# Recognition of a DUF3592 domain by a designed minibinder

The target was a DUF3592 domain-containing protein from Acidobacteriota.

Target sequence: MGIFDRLFKAQKPVDSRRERLLAIGRITDGVIIELKKGENSDIVAVYHYTLNGVEFESAEVLTEAQKNAGISYAPGSSVAIRYDPKNQVNSIIE

The binder was a minibinder of 87 residues.

Starting design: NKKYEITIIFDFPIYDPDDPKGKPVAVSRMRQSFPSSMSHADVSKNKNFKKEAYKLAKEITPDAKHISISAVFVKDESGNEKEVKLQ

Backbone model:
């Protein structure tokens, strides 16, 4: 068993970080900066948001639901960002 | 007095709350800029700069773990911006 055994065995049904942020995160506006291809046909979205004059940039692998939502994630698109008010770098694209 | 603008870029690994000892699931960046009286040379010589920078990051993101500084820039009055090589 290699060091990636945890990742393969973890057919994790739900991203708990994302679920928490959707439930209790605050919302702000953000912008998609870039889309990248990730491993295994993943799409990685790089996004930017600003809170109280502080600029943040983060990246998230888009979920299957997001890829199929009919919403544009093209660079320059506006998106809703959910973030942890106690750790503002911890965020997702809604 | 505060003729310069310092910009600090912080990198933040983001962890799964159900697997906090695992590999990060993302890396986020925070960019903070502020006026300062310190020139590029002053920042380069300041032994306490990293400690003070991490204090600033912790004030904004108190629950963050494994914060690192990825870049520091100083902009002078002419708008010339130079990267500082921190030790």
């Amino acid at each position: 068993m290699g060091i990636f055994d945890r990742l393969f065995k973890a057919q994790k049904p739900v991203d708990s970080r994302r679920e928490r942020l959707l439930a209790i995160g605050r919302i702000t506006d953000g912008v998609i900066i870039e889309l990248k291809k990730g491993e295994n046909s993943d799409i990685v979205a790089v996004y930017h948001y600003t809170l109280n004059g502080v600029e943040f940039e983060s990246a998230e692998v888009l979920t299957e639901a997001q890829k199929n939502a009919g919403i544009s994630y093209a660079p320059g698109s506006s998106v809703a960002i959910r973030y942890d008010p106690k750790n503002q770098v911890n965020s997702i694209i809604e | 007095n505060k003729k310069y603008e310092i910009t600090i870029i912080f990198d933040f690994p983001i962890y799964d709350p159900d697997d906090p000892k695992g590999k990060p699931v993302a890396v986020s960046r925070m960019r903070q800029s502020f006026p300062s009286s310190m020139s590029h040379a002053d920042v380069s010589k300041n032994k306490n700069f990293k400690k003070e920078a991490y204090k600033l990051a912790k004030e904004i993101t108190p629950d963050a773990k494994h914060i690192s500084i990825s870049a520091v820039f100083v902009k002078d009055e002419s708008g010339n911006e130079k990267e500082v090589k921190l030790q």

All structures and effects described here were expected from a structure prediction model, not measured, and real binding may differ.

The starting design laid its second strand along a target strand, with the backbones of Arg29 and Arg31 hydrogen-bonded to the target's Glu57 and Glu55. Between them, Met30 rested on the target's Val54 and Phe56. Ser28, on the same strand, made hydrogen bonds to the target's Ser58 and to the backbone of Val89. From the first strand, Phe12 and Ile14 covered Val89, with Ile14 also reaching Arg17 and Asn90. In the loop that followed, Asp16 and Asp18 hydrogen-bonded to the target's Ser16. Ile60, at the end of the second helix, touched Val54. Each mutant below was compared with the current lead, which at first was this design.

## 1. I14Y/D63Y

Under I14Y/D63Y, the affinity of the binder was predicted to move downward, so the lead stayed unchanged. Ile14 had packed against the target's Arg17, Val89 and Asn90, whereas Asp63, in a loop, had only grazed Lys86 and Asn87. Neither tyrosine settled into a reliable position in the model. The bulk of Tyr14 may have suited the site filled by isoleucine poorly, but the paired edits cannot be separated.

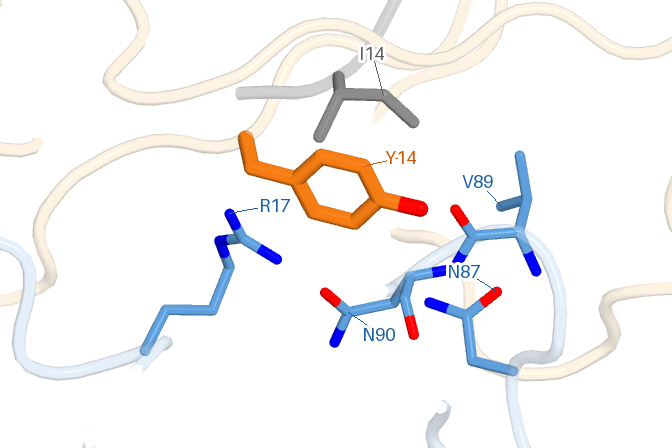
I14Y, with the old side chain gray, the new one orange and the target's Arg17, Asn87, Val89 and Asn90 blue. Each close-up shows one of several predicted models, with close polar atoms joined by dashes; some don't hold up in repeat predictions, and the text doesn't count them.

## 2. N46D

Set against the current lead, the N46D mutant was predicted to match it, and the edit was not carried forward. Asn46 sat in a binder loop without a stable contact to the target, and Asp46 had none either. The added negative charge probably lay too far from the interface to matter.

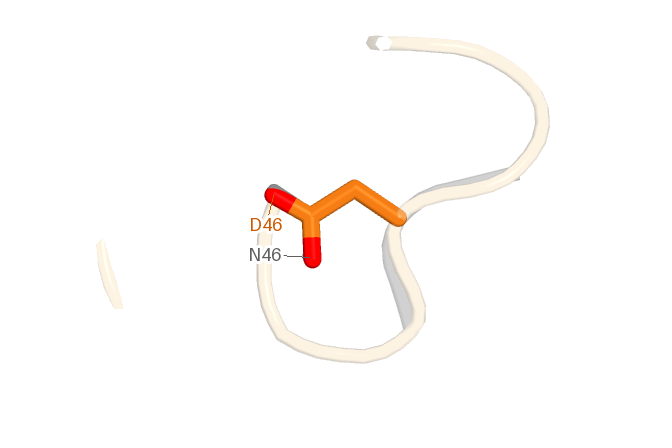
N46D, with the old binder laid onto the new pose and no target residue close enough to be drawn.

## 3. S28H

With S28H in place, predicted affinity for the target worsened, and the lead kept its serine. Ser28 had hydrogen-bonded to the target's Ser58 and to the backbone of Val89, while also packing on Val89. The model could not place His28 with confidence. Histidine is much larger than serine, and its size was a likely obstacle in this close-packed part of the strand.

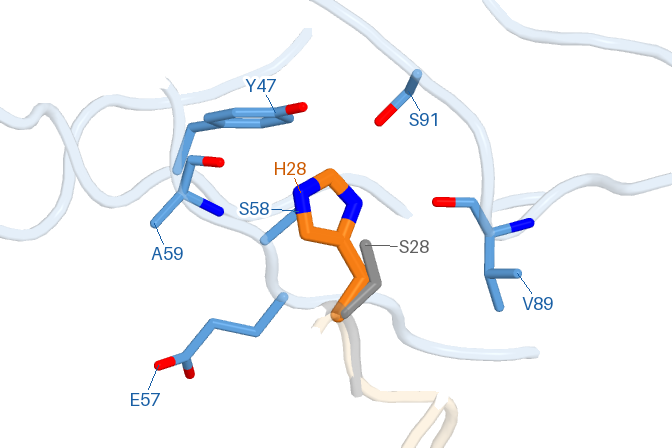
S28H, laid onto the earlier design's pose, with the target's Tyr47, Glu57, Ser58, Ala59, Val89 and Ser91.

## 4. D18E

Once D18E was adopted, the binder was predicted to hold the target as before; the lead was retained. Asp18, in the loop after the first strand, had hydrogen-bonded to the target's Ser16. Glu18 packed on Ser16 instead, and neighboring Pro17 lost its contact with the target's Arg20. The longer side chain kept the negative charge, which may be why little changed.

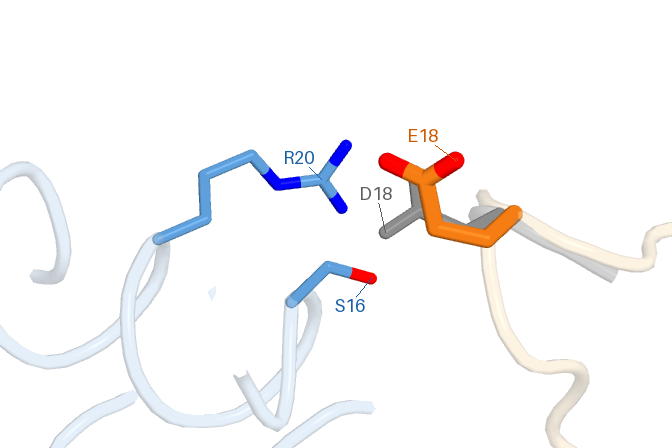
D18E beside the target's Ser16 and Arg20.

## 5. G22D

On this prediction, G22D would make binding no different, and the edit was set aside. Gly22 lay in a loop and had no stable target contact; nor did Asp22. Elsewhere, the backbone of the binder's Asp63 now hydrogen-bonded to the target's Lys86, and Asp63 packed against it. That gain brought no predicted benefit, for reasons the contacts do not show.

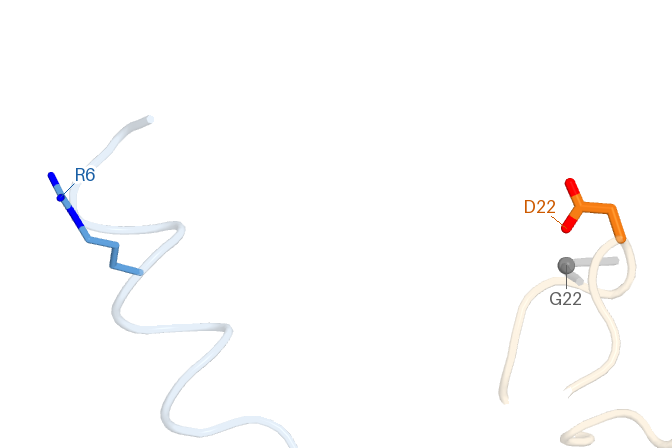
G22D, with the target's Arg6 drawn.

## 6. I60F

Under I60F, the affinity of the binder was not expected to move, and Ile60 remained in the lead. This residue, at the end of the second helix, packed on the target's Val54, and Phe60 did the same. Both side chains are hydrophobic, so either could plausibly cover the valine.

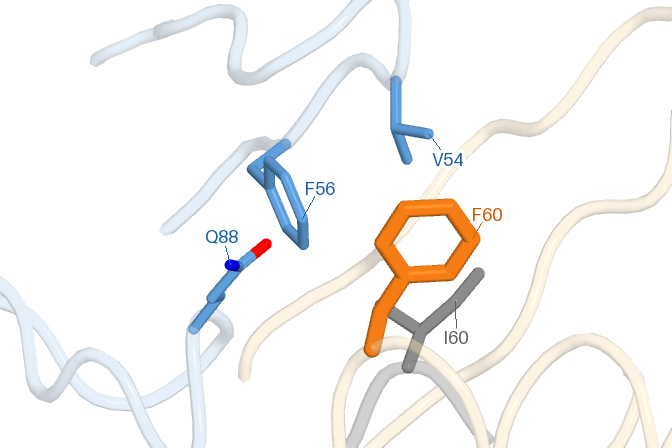
I60F near the target's Val54, Phe56 and Gln88.

## 7. K23I/V27M

The K23I/V27M mutant was predicted to equal the current lead, which was kept. Residue 23, in a loop, had no stable contact with the target before or after the edit. Val27, on the second strand, had brushed the target's Ser58 and Ala59; the backbone of Met27 hydrogen-bonded to Ala59. Arg29, Thr61 and Asp63 also gained contacts with Glu57, Gln88 and Lys86 of the target. Why these additions had no predicted effect is unclear.

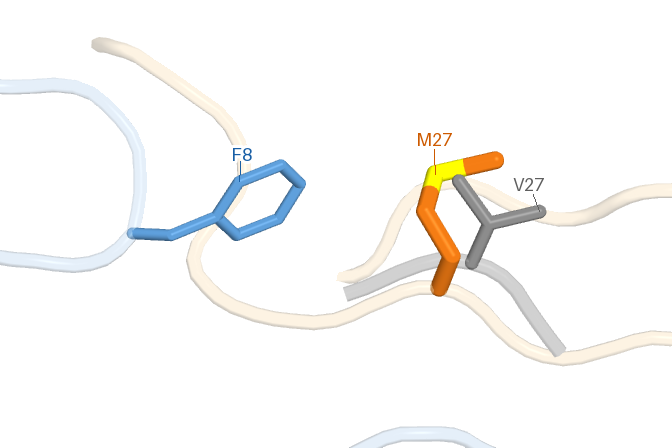
V27M, with the target's Phe8 drawn.

## 8. D18H/S28A

With D18H/S28A, predicted affinity for the target was maintained, and neither edit was carried forward. His18 kept the hydrogen bond to the target's Ser16 and also packed on it. Ala28 packed on Ser58 and Val89, but without a hydroxyl it could not form the hydrogen bonds made by Ser28. Close packing by a small side chain may have offset that loss, although a contribution from His18 cannot be excluded.

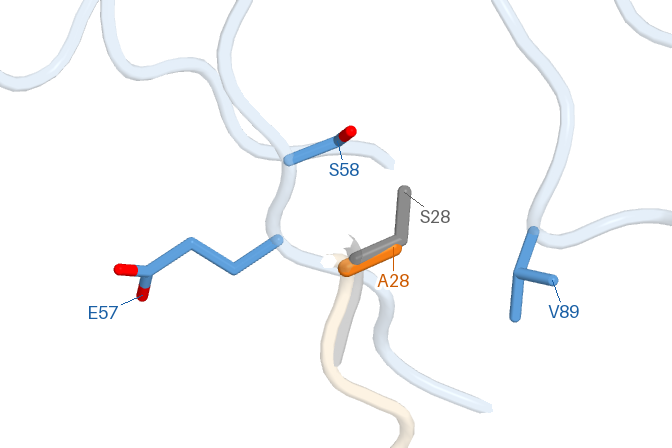
S28A beside the target's Glu57, Ser58 and Val89.

## 9. D18K/D19A

Once D18K/D19A was adopted, the binder was predicted to bind the target as before, so the lead did not change. Lys18 exchanged the hydrogen bond to the target's Ser16 for packing, while residue 19 lacked a stable contact in either form. Pro17 no longer touched Arg20, but Asp63 drew closer to Lys86. Even reversing the charge at position 18 had little predicted effect in this pair, which suggests an undemanding site.

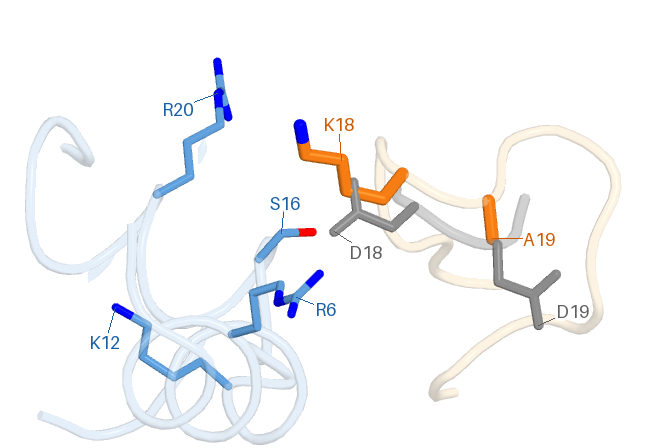
D18K/D19A, with the target's Arg6, Lys12, Ser16 and Arg20.

## 10. R29Q

On this prediction, R29Q would make binding weaker, and the lead kept Arg29. In the middle of the second strand, Arg29 had paired with the target's Glu57 through a backbone hydrogen bond. The model gave no trustworthy position for Gln29, so the fate of that pairing was uncertain. The contacts do not establish why glutamine fared worse.

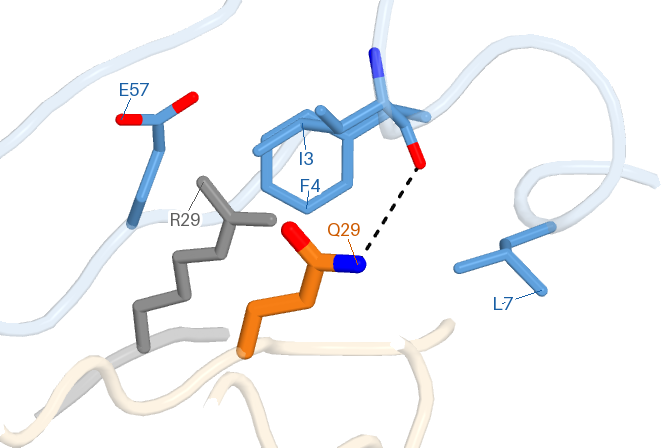
R29Q, with the target's Ile3, Phe4, Leu7 and Glu57.

## 11. M30T

Under M30T, the affinity of the binder was not predicted to move, and Met30 stayed in the lead. Met30 had packed on the target's Val54 and Phe56, and the smaller Thr30 still touched both. Around it, the binder's Gln32 gained contact with Val54, and Ile60 with Phe56. These neighbors may have made up for the lost bulk.

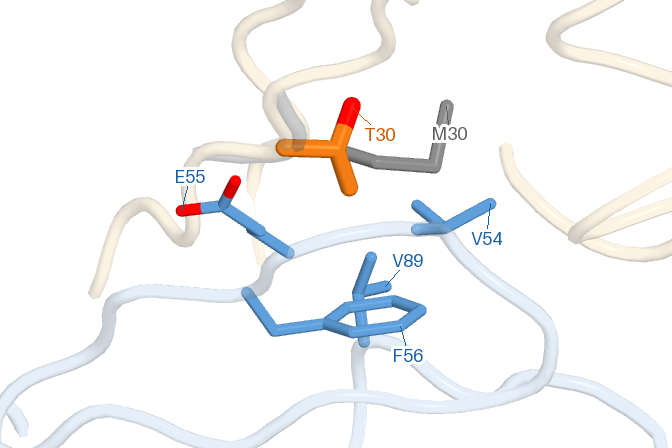
M30T, with the old binder laid onto the new pose and the target's Val54, Glu55, Phe56 and Val89.

## 12. S28T/R31K

Measured against the current lead, the S28T/R31K mutant was predicted to outperform it by a large margin, and both edits were carried forward. Thr28 kept the hydrogen bonds that Ser28 had made to the target's Ser58 and the backbone of Val89, and it also packed on Phe56 and Ser58. Lys31 preserved the backbone pairing with Glu55 and the packing on it. Val25 gained contact with Arg17, and Thr61 a hydrogen bond to Asn87. Threonine's extra methyl group may have helped, but this pair alone could not assign the gain.

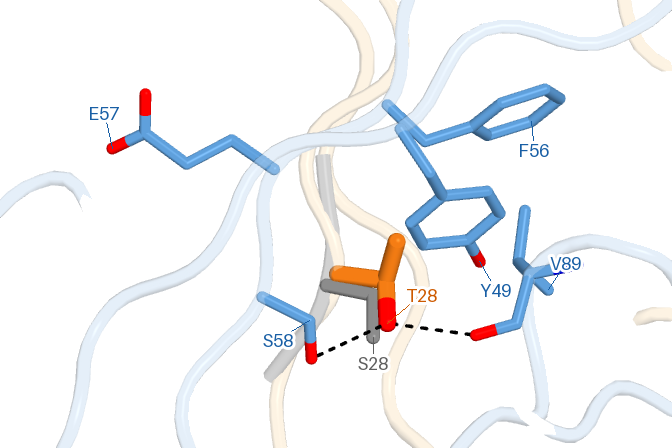
S28T, with the target's Tyr49, Phe56, Glu57, Ser58 and Val89.

## 13. D18G/K31R

With D18G/K31R, predicted affinity for the target was maintained, and the new lead stood. In that lead, Asp18 had both a hydrogen bond to the target's Ser16 and a salt bridge with Arg20; Gly18 had no stable contact. Arg31 kept the backbone hydrogen bond to Glu55 and the packing on it. Lysine and arginine are both positively charged, which may explain their apparent interchangeability beside this glutamate.

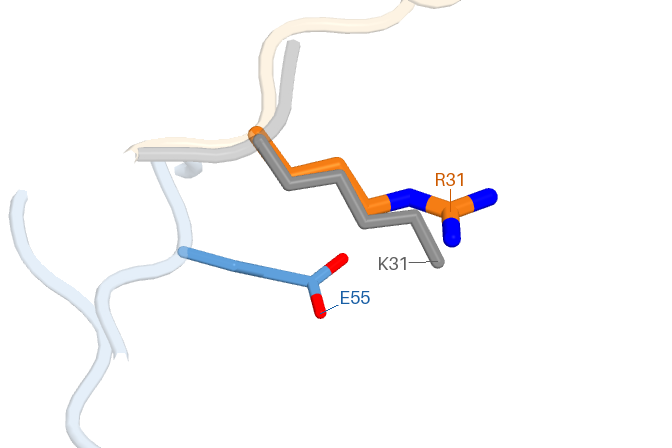
K31R beside the target's Glu55.

## 14. T28S/A64S

Once T28S/A64S was adopted, the binder was predicted to bind the target much more loosely, and the lead kept Thr28 and Ala64. Ser28 retained the hydrogen bonds to the target's Ser58 and the backbone of Val89, but lost the packing on Phe56 and Ser58. Residue 64, in a loop, grazed Asn87 in either form. The missing methyl group at position 28 was the likelier cause, though the two edits came together.

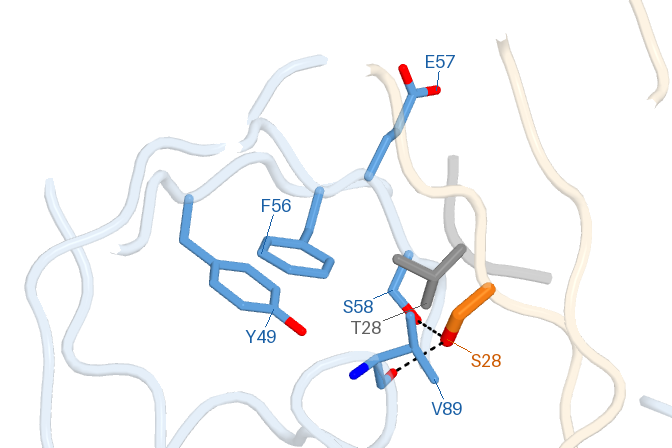
T28S, with the target's Tyr49, Phe56, Glu57, Ser58 and Val89.

## 15. R29E

On this prediction, R29E would make binding no different, and Arg29 was kept. Glu29 preserved the backbone hydrogen bond to the target's Glu57, although its negative charge now lay near that of Glu57. Lys31 lost its packing on Glu55. The retained backbone pairing may have outweighed the like charges.

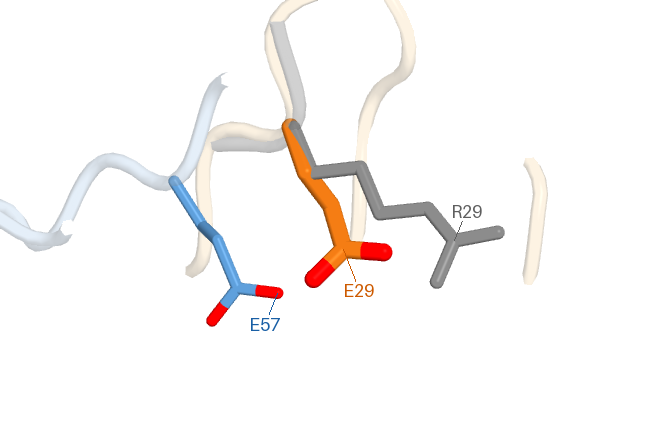
R29E beside the target's Glu57.

## 16. F12Y/P62D

Under F12Y/P62D, the affinity of the binder was predicted to move sharply downward, so neither edit was carried forward. On the first strand, Tyr12 still packed on the target's Val89 and added a hydrogen bond to Asn87. Pro62, in a loop, had lightly touched Lys86, while Asp62 had no stable contact. The new hydrogen bond evidently did not rescue the mutant, and the contacts do not show which edit did the harm.

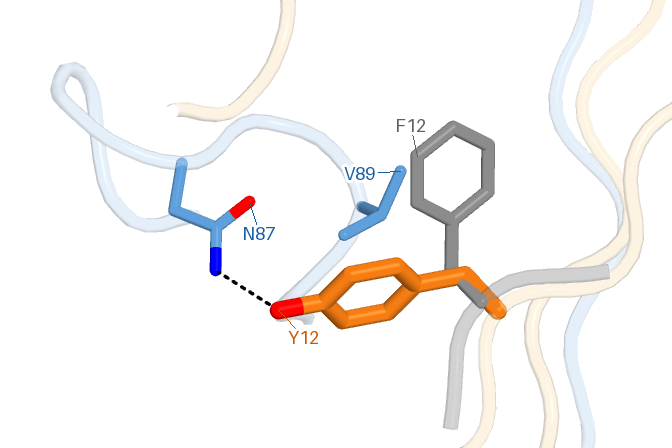
F12Y, with the target's Asn87 and Val89.

## 17. I14Q/T28F

Compared with the current lead, the I14Q/T28F mutant was predicted to underperform badly, and the lead was retained. Ile14 had packed on the target's Arg17, Val89 and Asn90; Thr28 had joined hydrogen bonding to packing around Phe56, Ser58 and Val89. Neither replacement found a dependable position in the model. Gln14 is more polar than isoleucine and Phe28 far bulkier than threonine, so either may have contributed.

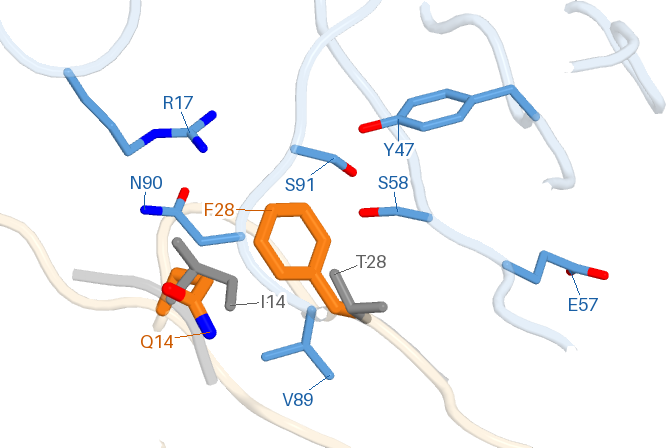
I14Q/T28F, laid onto the earlier design's pose, with the target's Arg17, Tyr47, Glu57, Ser58, Val89, Asn90 and Ser91.

## 18. P13L

With P13L, predicted affinity for the target improved, and the edit was carried forward. Residue 13, on the first strand, had no stable contact with the target as either proline or leucine. Elsewhere, the backbones of Val27 and Asp63 gained hydrogen bonds to the target's Ala59 and Lys86, while Pro17 lost contact with Arg20 and Asp16 came close to the like-charged Asp15. Similar gains had accompanied neutral edits before, so the contacts do not explain the improvement.

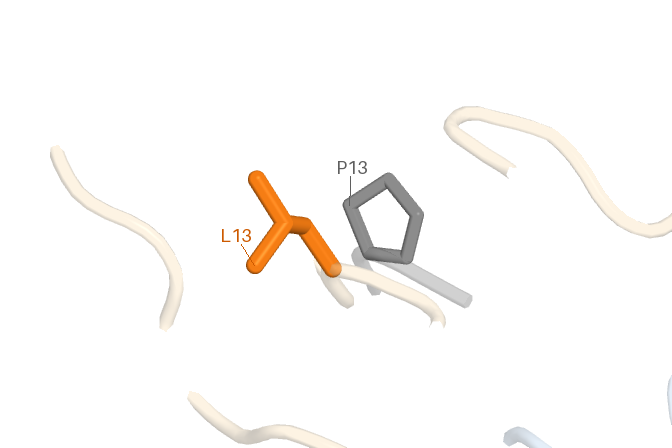
P13L, with no target residue close enough to be drawn.

## 19. D63N

Once D63N was adopted, the binder was predicted to bind the target as before, and Asp63 stayed in the lead. Asn63 kept both the backbone hydrogen bond to the target's Lys86 and the packing on it. The side chain's negative charge therefore seemed dispensable here, as asparagine is similar in size but neutral.

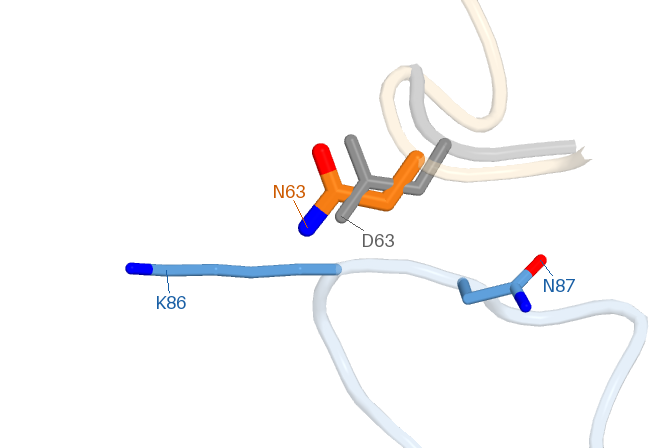
D63N, with the target's Lys86 and Asn87.

## The final design

The best design overall was the starting sequence with P13L, S28T and R31K, predicted to bind far more strongly than the original.

Final design: NKKYEITIIFDFLIYDPDDPKGKPVAVTRMKQSFPSSMSHADVSKNKNFKKEAYKLAKEITPDAKHISISAVFVKDESGNEKEVKLQ

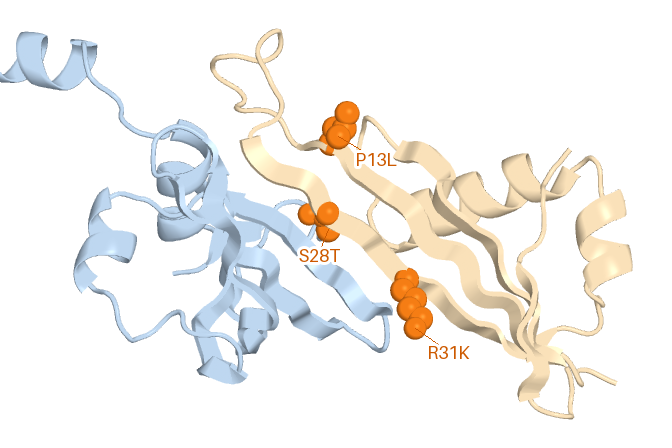
The whole final complex, with the target pale blue, the binder pale orange and the side chains that differ from the start shown as orange spheres.

## What this target wants from a binder

The predictions favor a binder strand that pairs with the target strand around Glu55 and Glu57, backed by side chains that close over Val54, Phe56 and Val89.

Position 28 was the most telling. It favored threonine: small enough to fit, able to hydrogen-bond to Ser58 and the backbone of Val89, and carrying a methyl group that reached Phe56. Serine and alanine left the design at a lower predicted level, while histidine, and phenylalanine in a paired edit, fared poorly. Bulky aromatic residues are best avoided there.

At position 14, the predictions favor keeping isoleucine against Arg17, Val89 and Asn90. Tyrosine and glutamine both appeared in weaker mutants, though always with another edit. Phe12 and Pro62 are also safer left alone, since changing them together was costly.

Position 31 appeared to accept lysine or arginine beside Glu55. Position 29 needed its backbone pairing more clearly than any particular charge: glutamate was tolerated, glutamine was not. Positions 30 and 60 called for contact with Val54, which methionine or threonine could supply at the first, and isoleucine or phenylalanine at the second.

Position 18 was permissive, and position 63 accepted asparagine as readily as aspartate. Leucine was favored over proline at position 13, for reasons still unexplained. Extra contacts at the rim, especially with Lys86, did not reliably bring a predicted gain; a close fit around Val89 and Phe56 is the better guide.